Tuning an antibody Fv against Sulfolobaceae ubiquitin

The target is ubiquitin from Sulfolobaceae: MVKVILRGPLSNTFGQSIFLINDDNLISVLKNFDKFGLIIDQGKVKPGYIVLVNGKDSRLLDTVTLGDSDVVEIIPINHGG

The starting Fv, with heavy (HC) and light (LC) chains each numbered sequentially: VH: QVQLQESGPGLVKPSETLSLTCTVSGFPVKLYSWHWVRQAPGKGLEWLGVIYGSETPHYNTPFTSRLTISVDTSKNQFSLKLSSVTAADTAVYYCARLTLTDDDHWGQGTLVTVSS VL: EIVLTQSPDFQSVTPKEKVTITCRASQSIGSNLHWYQQKPDQSPKLLIKHASELVSGIPSRFSGSGSGTDFTLTINSLEAEDAATYYCQQVYDDPITFGQGTKLEIK

Folding the sequences together gives this model.
């Protein structure tokens, strides 16, 4: 199970702050709970979010295989300050 | 093996800028988010801020006007600048990589004293 | 901004006894709470992540529990090496904040 941590207001939107997802692909993990299309569009993380995999910026990662010890954090960034 | 080491002046005059550098060994600095945390003598831990993906800083509210966190990928370093310091800024300053996995790393800390 | 309030501020304890430290958040943070140990002149060391997950290499006498606003760190059989200051940390939202700390001393 991959642990997905929703920071701040995202936890209210999805009803909980931590999700345990049984998948090994980052985009599939995110799509598993992103029922409103707020985070993922066309297989990519939408602007306005930072996704960290074990603290690493996902935009800098080539291929990510996820497992039981991995943590994915989703951080909404403040565009207006 | 990831190692973080803070460096910079241990003494800073009031109203001047406190400037610290964290040197990262073992991983490229651009891959992670990097935190600064401080601890005044005999006091608790205070989070100062983070820079996400070498590009996006978030600062603790009291520091938004005074704090800059930046990354130098060519030297594999990230830095802190805190302007207009007072005696209240005297603290041990830690740089940290906080992955919230078993692989979290902290520097050893460096004492900065703000004094005339 | 989320305030974390720890209790007690200080406790003097006998070895082999059970120790309980609490952390209360000013709003619900789910399970987004971590526990750190800090010994004198050392950097903080992560003990418990996400309220209840023991970090690899940390002795099993340490445990964490709670969710929402009320969290507990437990040391089931205190050892002399556990004399330290303990901090809770929330990572629910920026700014990340710490509790004020709980200092444990050995009698």
């Amino acid at each position: 199970m991959v642990k997905v941590i929703l920071r701040g207001p995202l936890s209210n939107t999805f009803g909980q702050s931590i999700f345990l997802i049984n998948d090994d692909n980052l985009i599939s993990v995110l799509k598993n709970f992103d029922k409103f299309g707020l985070i993922i569009d066309q297989g990519k993380v939408k602007p306005g979010y930072i996704v960290l995999v074990n603290g690493k910026d996902s935009r800098l990662l080539d291929t990510v295989t996820l497992g039981d010890s991995d943590v994915v954090e989703i951080i909404p960034i403040n565009h207006g300050g | 093996q990831v190692q973080l080491q803070e460096s910079g002046p241990g003494l800073v005059k009031p109203s001047e800028t406190l400037s610290l550098t964290c040197t990262v060994s073992g991983f490229p600095v651009k891959l992670y988010s990097w935190h600064w945390v401080r601890q005044a003598p005999g006091k608790g831990l205070e989070w100062l801020g983070v820079i996400y993906g070498s590009e996006t800083p978030h600062y603790n509210t009291p520091f938004t006007s005074r704090l800059t966190i930046s990354v130098d990928t060519s030297k594999n370093q990230f830095s802190l600048k805190l302007s207009s310091v007072t005696a209240a800024d005297t603290a041990v300053y830690y740089c940290a990589r906080l992955t919230l996995t078993d692989d979290d790393h902290w520097g050893q800390g460096t004492l900065v004293t703000v004094s005339s | 901004e989320i305030v974390l309030t720890q209790s007690p501020d200080f406790q003097s304890v006998t070895p082999k006894e059970k120790v309980t430290i609490t952390c209360r958040a000013s709003q619900s943070i789910g399970s987004n709470l971590h526990w750190y140990q800090q010994k004198p002149d050392q950097s903080p060391k992560l003990l418990i992540k996400h309220a209840s997950e023991l970090v690899s290499g940390i002795p099993s006498r340490f445990s964490g529990s709670g969710s929402g606003t009320d969290f507990t760190l437990t040391i089931n059989s205190l050892e002399a090496e556990d004399a330290a200051t303990y901090y809770c940390q929330q990572v629910y939202d920026d700014p990340i904040t710490f509790g004020q700390g709980t200092k444990l001393e050995i009698k």

Every structure and change in binding described here is a computed prediction, not a measurement.

Q: What does HC S33N + HC Y52M do to the starting design?

A: The pair is predicted to be very damaging. HC Y52 originally rests against target I50 and I75, while HC S33 only grazes target L52 and G55. The variant cannot be placed reliably on the target. Losing a ring from that hydrophobic patch may be the cause, but either substitution could be responsible. The starting design remains the running best.

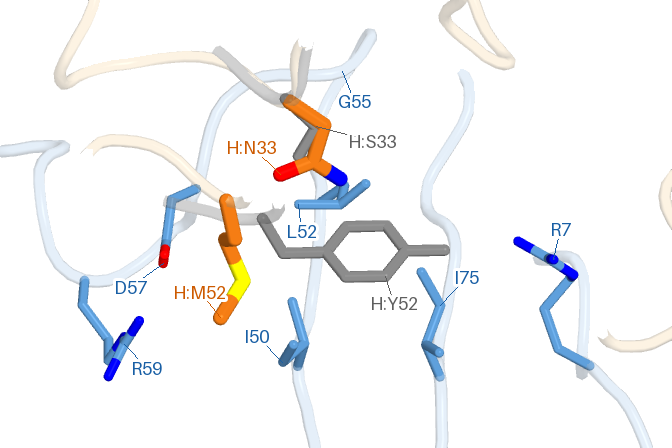
HC S33N + HC Y52M overlaid on the earlier pose near target I50, L52, G55 and I75, with old side chains gray, new ones orange and target residues blue. Dashes in these pictures mark polar contacts in a single prediction; the text follows the consensus of the predictions, so the two can differ.

Q: How does HC H58V fare?

A: The design is more likely to bind, by the model, and becomes the running best. The histidine skims target P76, I77 and N78, whereas valine brushes only I77, a reasonable neighbor for a small hydrophobic group.

The benefit may be indirect. HC K30 now meets target L60, and HC T56 hydrogen bonds to target R59. LC Y92 trades hydrogen bonds with target R7 and S11 for one with N12, and LC N32 loses its bond to target S17.

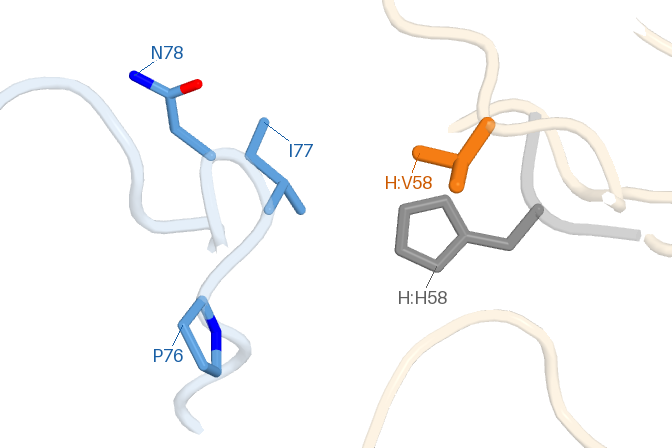
HC H58V beside target P76, I77 and N78.

Q: What about HC Y52L + LC V91G + LC D94Y?

A: This combination is predicted to be very harmful, leaves no dependable pose, and is dropped. It removes the HC Y52 ring from target I50 and I75 and the LC V91 side chain from target R7. It also adds bulk at LC 94, where aspartate has no consistent partner in the running best. Any of these could matter.

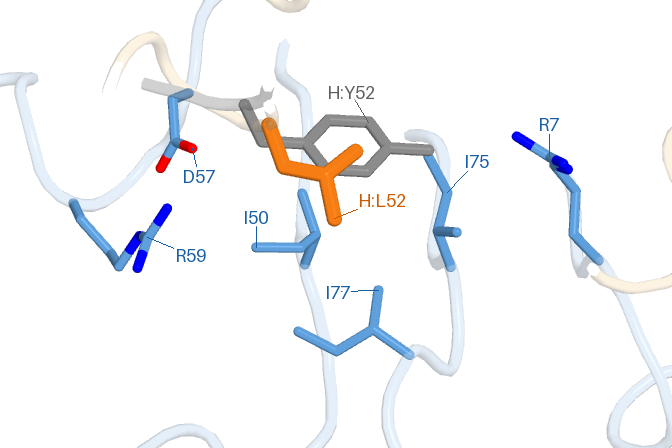
HC Y52L superimposed on the earlier pose, near target I50, I75 and I77.

Q: What happens with LC D93L?

A: It is predicted to be tolerated, with no real gain, so the running best stays. In the third LC binding loop, aspartate touches and hydrogen bonds to target H79, while leucine leans on target G8 and P9 instead. A polar contact seems to be exchanged for a nonpolar one of similar value.

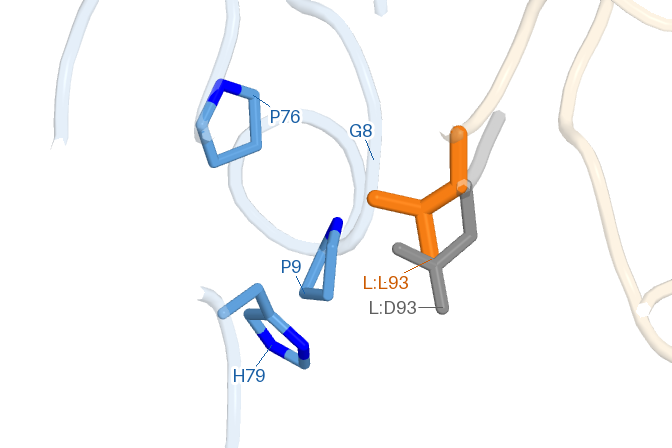
LC D93L with target G8, P9 and H79.

Q: Where does HC V58Y + LC N32H lead?

A: The variant is less likely to bind, by the model, and is set aside. HC 58 swaps a faint contact with target I77 for one with H79. At LC 32, asparagine lies loosely beside target L6, R7, G8, S11 and S17, and histidine makes a hydrogen bond to the L6 backbone. Meanwhile, LC H50 comes away from target I5. A new hydrogen bond does not guarantee a net gain.

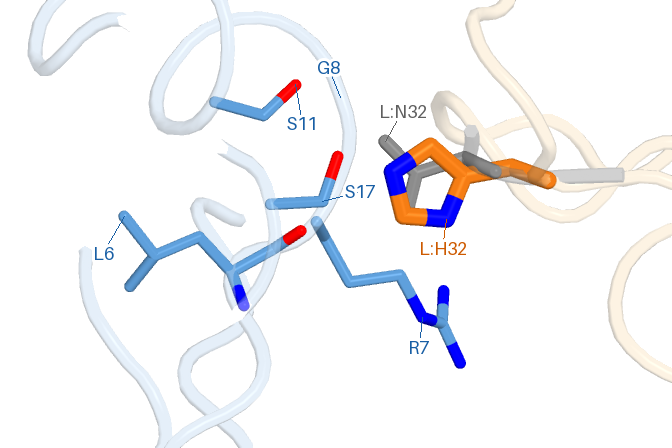
LC N32H among target L6, R7, G8, S11 and S17.

Q: What is the effect of HC E55L + LC V91D?

A: The pair is predicted to be harmless but no better, and is not kept. Leucine at HC 55 still lies against target R59, without glutamate's salt bridge. Aspartate at LC 91 preserves valine's packing and backbone hydrogen bond with target R7, but brings a negative charge close to target E73. A new backbone hydrogen bond from HC Y52 to target R59 may help offset these apparent costs.

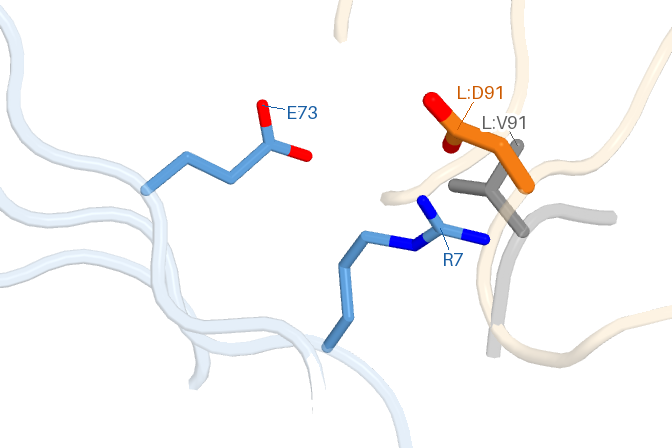
LC V91D next to target R7 and E73.

Q: How does the design respond to HC Y32S + HC Y52W?

A: It becomes far less likely to bind, by the model, so both tyrosines stay. HC Y32 covers target G55 and K56, and HC Y52 covers target I50 and I75. Serine may be too small for one site, or tryptophan too large for the other, but there is no trustworthy pose to check.

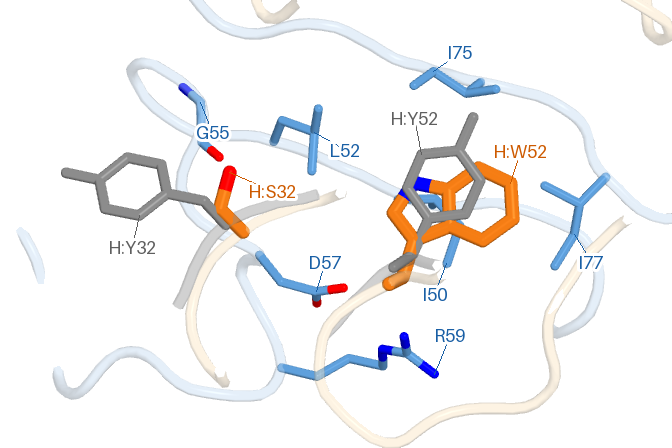
HC Y32S + HC Y52W placed on the earlier pose, with target I50, G55 and I75.

Q: What does HC K30F do?

A: It is predicted to be severely damaging and is discarded. Lysine in the first HC binding loop lies against target L60, and with phenylalanine the binding arrangement becomes uncertain. A leucine neighbor might seem to invite a ring, but this spot may need lysine's flexibility or charged tip.

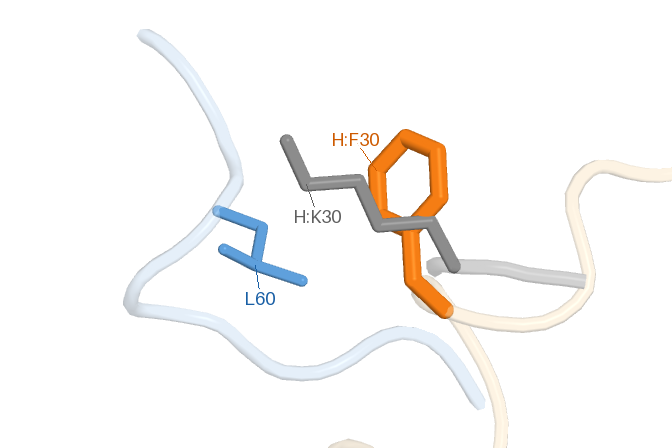
HC K30F beside target L60.

Q: And LC I96W?

A: This substitution is predicted to be tolerated, leaving the running best unchanged. Isoleucine hardly reaches target R7, while tryptophan settles against it, as aromatic rings often do with arginine. LC D93 also gains contact with target G8. However, HC K30 leaves target L60 and LC H50 leaves target I5 and I18, so gains and losses plausibly cancel.

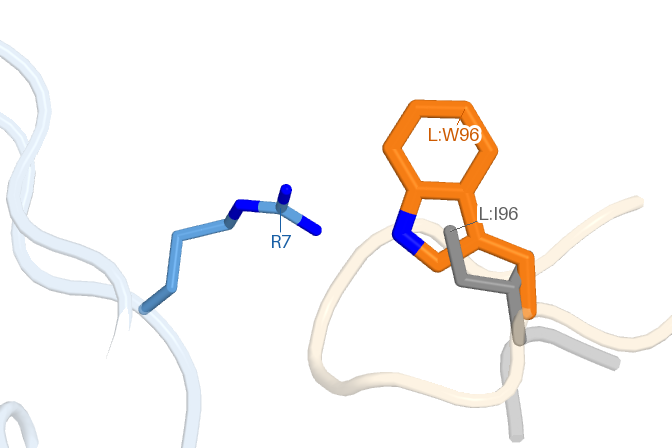
LC I96W alongside target R7.

Q: What comes of HC E55W?

A: It is predicted to be very harmful and is not carried forward. Glutamate lies along target R59 and forms a salt bridge with it, while the variant has no convincing pose. Leucine also gave up that bridge in the tolerated round with LC V91D, so tryptophan's bulk is a likelier cause than the lost charge alone.

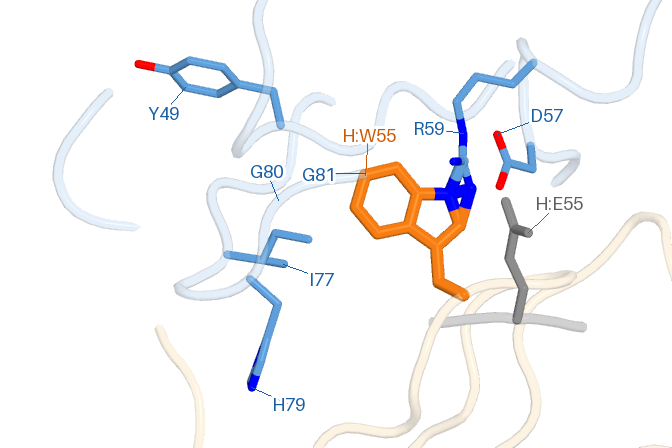
HC E55W near target Y49, D57, R59 and H79.

Q: What follows from HC Y52F + HC L100Y + LC I96Y?

A: The trio is predicted to be advantageous and becomes the running best. Phenylalanine at HC 52 keeps the contact with target I50 and I75, which evidently does not require a hydroxyl. HC 100 goes from no stable contact to grazing target R7. LC 96 still brushes target R7 and now also I75. Elsewhere, LC N32 settles against target R7, and LC H50 loses target I18. These modest shifts do not single out any substitution for credit.

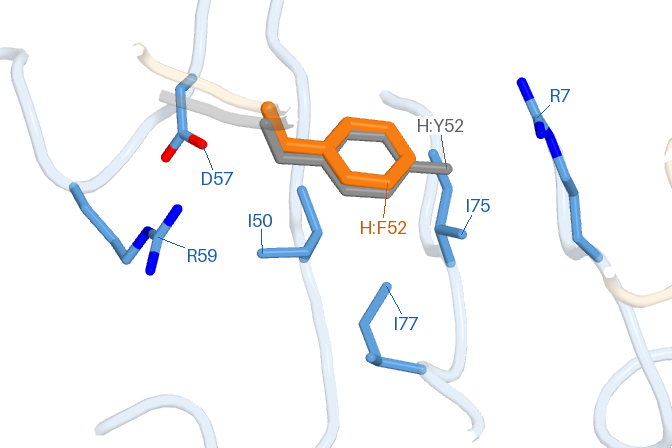
HC Y52F with target I50, I75 and their neighbors.

Q: How does LC Y92L turn out?

A: It is predicted to be harmful, so tyrosine stays. Leucine retains the backbone-to-backbone hydrogen bond with target G8, but loses the ring's packing against G8 and P9 and the hydrogen bond to N12.

The Fv also shifts. It gains HC contacts with target I50, L52 and G55, but loses hydrogen bonds from HC T56 to target R59, LC S31 to target S17 and LC N32 to target L6. The tyrosine may therefore help set the binder's orientation.

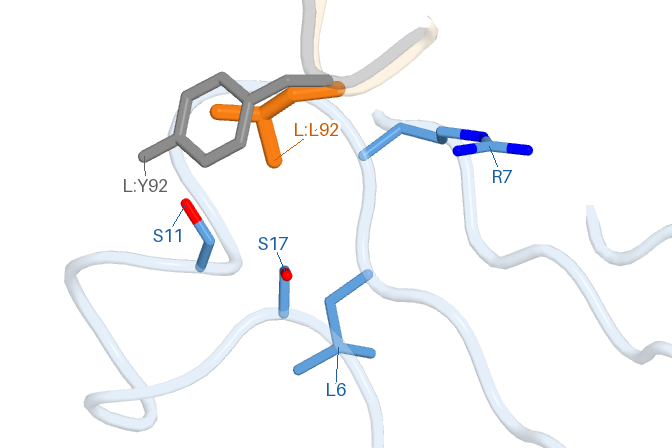
LC Y92L near target L6, R7, S11 and S17, with the old binder overlaid on the new pose.

Q: What does LC N32F do?

A: The design is far less likely to bind, by the model, and the running best stands. In that running best, the asparagine hydrogen bonds to the backbone of target L6 and rests against R7. A phenylalanine side chain cannot make that bond, which may matter in this background, though the variant offers no reliable pose to inspect.

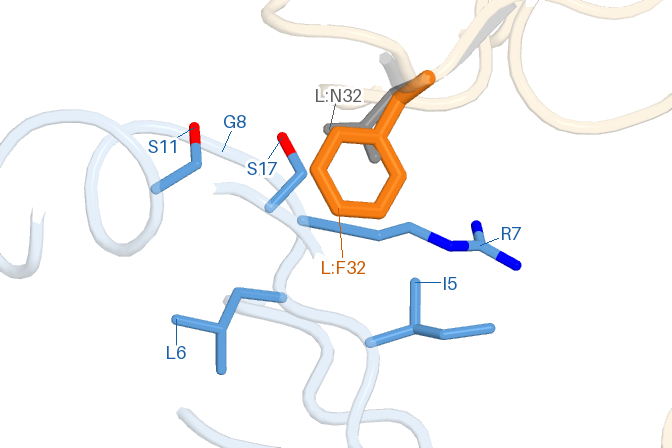
LC N32F set onto the earlier pose, near target I5, L6, R7 and S17.

Q: What about LC D94E?

A: It is predicted to be highly damaging and is dropped. Aspartate has no lasting target contact here, yet lengthening it by one carbon leaves the complex without a well-defined arrangement. The contacts do not explain this result.

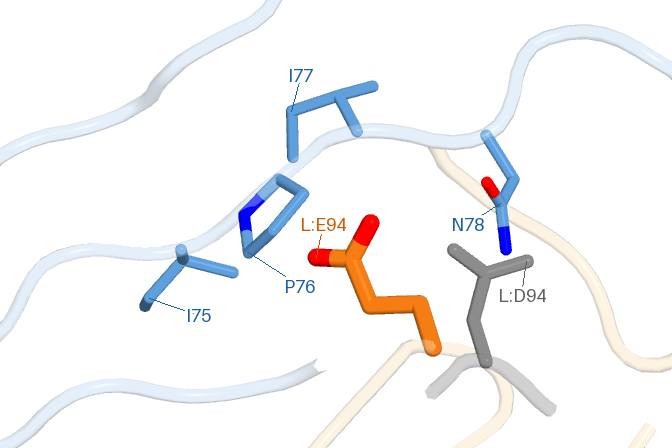
LC D94E overlaid on the earlier pose beside target I75, P76, I77 and N78.

Q: What happens with LC N32F + LC D94M?

A: The pair is predicted to be helpful and becomes the running best. LC F32 gives up asparagine's contacts with target L6 and R7 to lie against I5 and S17. LC M94 lightly touches target I75, P76 and I77, where aspartate had no steady partner. HC S54 gains hydrogen bonds to target D57, and HC T56 meets target I50. Contacts from HC T99 to target G55, LC S31 to target S17 and LC H50 to target I5 disappear.

Since LC N32F alone is predicted to be very harmful, LC D94M is what changes its fate. An uncharged side chain near that hydrophobic stretch may let the Fv sit so that the ring fits. Methionine alone is untested.

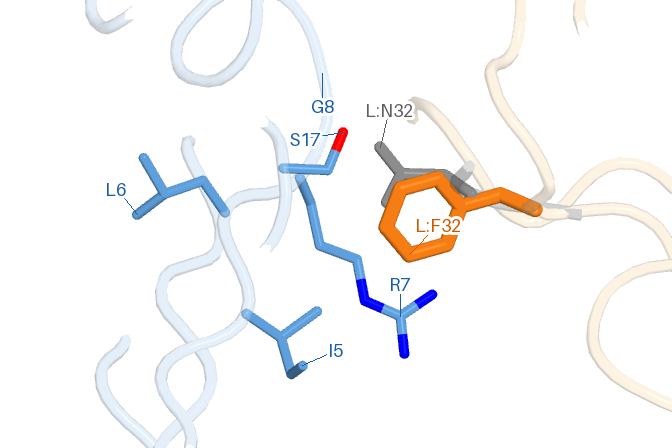
LC N32F with target I5, L6, R7 and S17.

The overall best design carries HC Y52F + HC H58V + HC L100Y + LC N32F + LC D94M + LC I96Y. By the model, it is far more likely to bind than the start, and its interface is predicted with confidence.

Its sequence: VH: QVQLQESGPGLVKPSETLSLTCTVSGFPVKLYSWHWVRQAPGKGLEWLGVIFGSETPVYNTPFTSRLTISVDTSKNQFSLKLSSVTAADTAVYYCARLTYTDDDHWGQGTLVTVSS VL: EIVLTQSPDFQSVTPKEKVTITCRASQSIGSFLHWYQQKPDQSPKLLIKHASELVSGIPSRFSGSGSGTDFTLTINSLEAEDAATYYCQQVYDMPYTFGQGTKLEIK

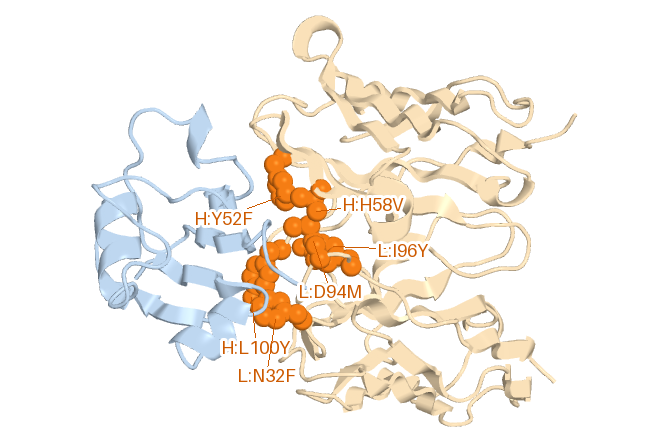
The whole final complex, with the target pale blue, the binder pale orange and side chains that differ from the start as orange spheres.

Against this target, the predictions favor well-sized rings on nonpolar surfaces. HC 52 suits phenylalanine or tyrosine against target I50 and I75. Methionine, leucine and tryptophan there appear only in strongly disfavored combinations. HC Y32 covers target G55 and K56, HC Y100 meets target I5 and E73, and the small HC V58 fits against target I77. Tyrosine is preferred over leucine at LC 92, beside target G8.

Hydrogen bonds complete the modelled interface: HC L31 and HC S54 with target D57, LC V91 with target R7, LC Y92 with target G8, and LC D93 with target H79. Several use the binder's backbone, so loop placement probably matters too.

The predictions argue against phenylalanine at HC 30, tryptophan at HC 55 and glutamate at LC 94. They favor phenylalanine at LC 32 when LC 94 is methionine but not when it is aspartate, so those positions are best judged together.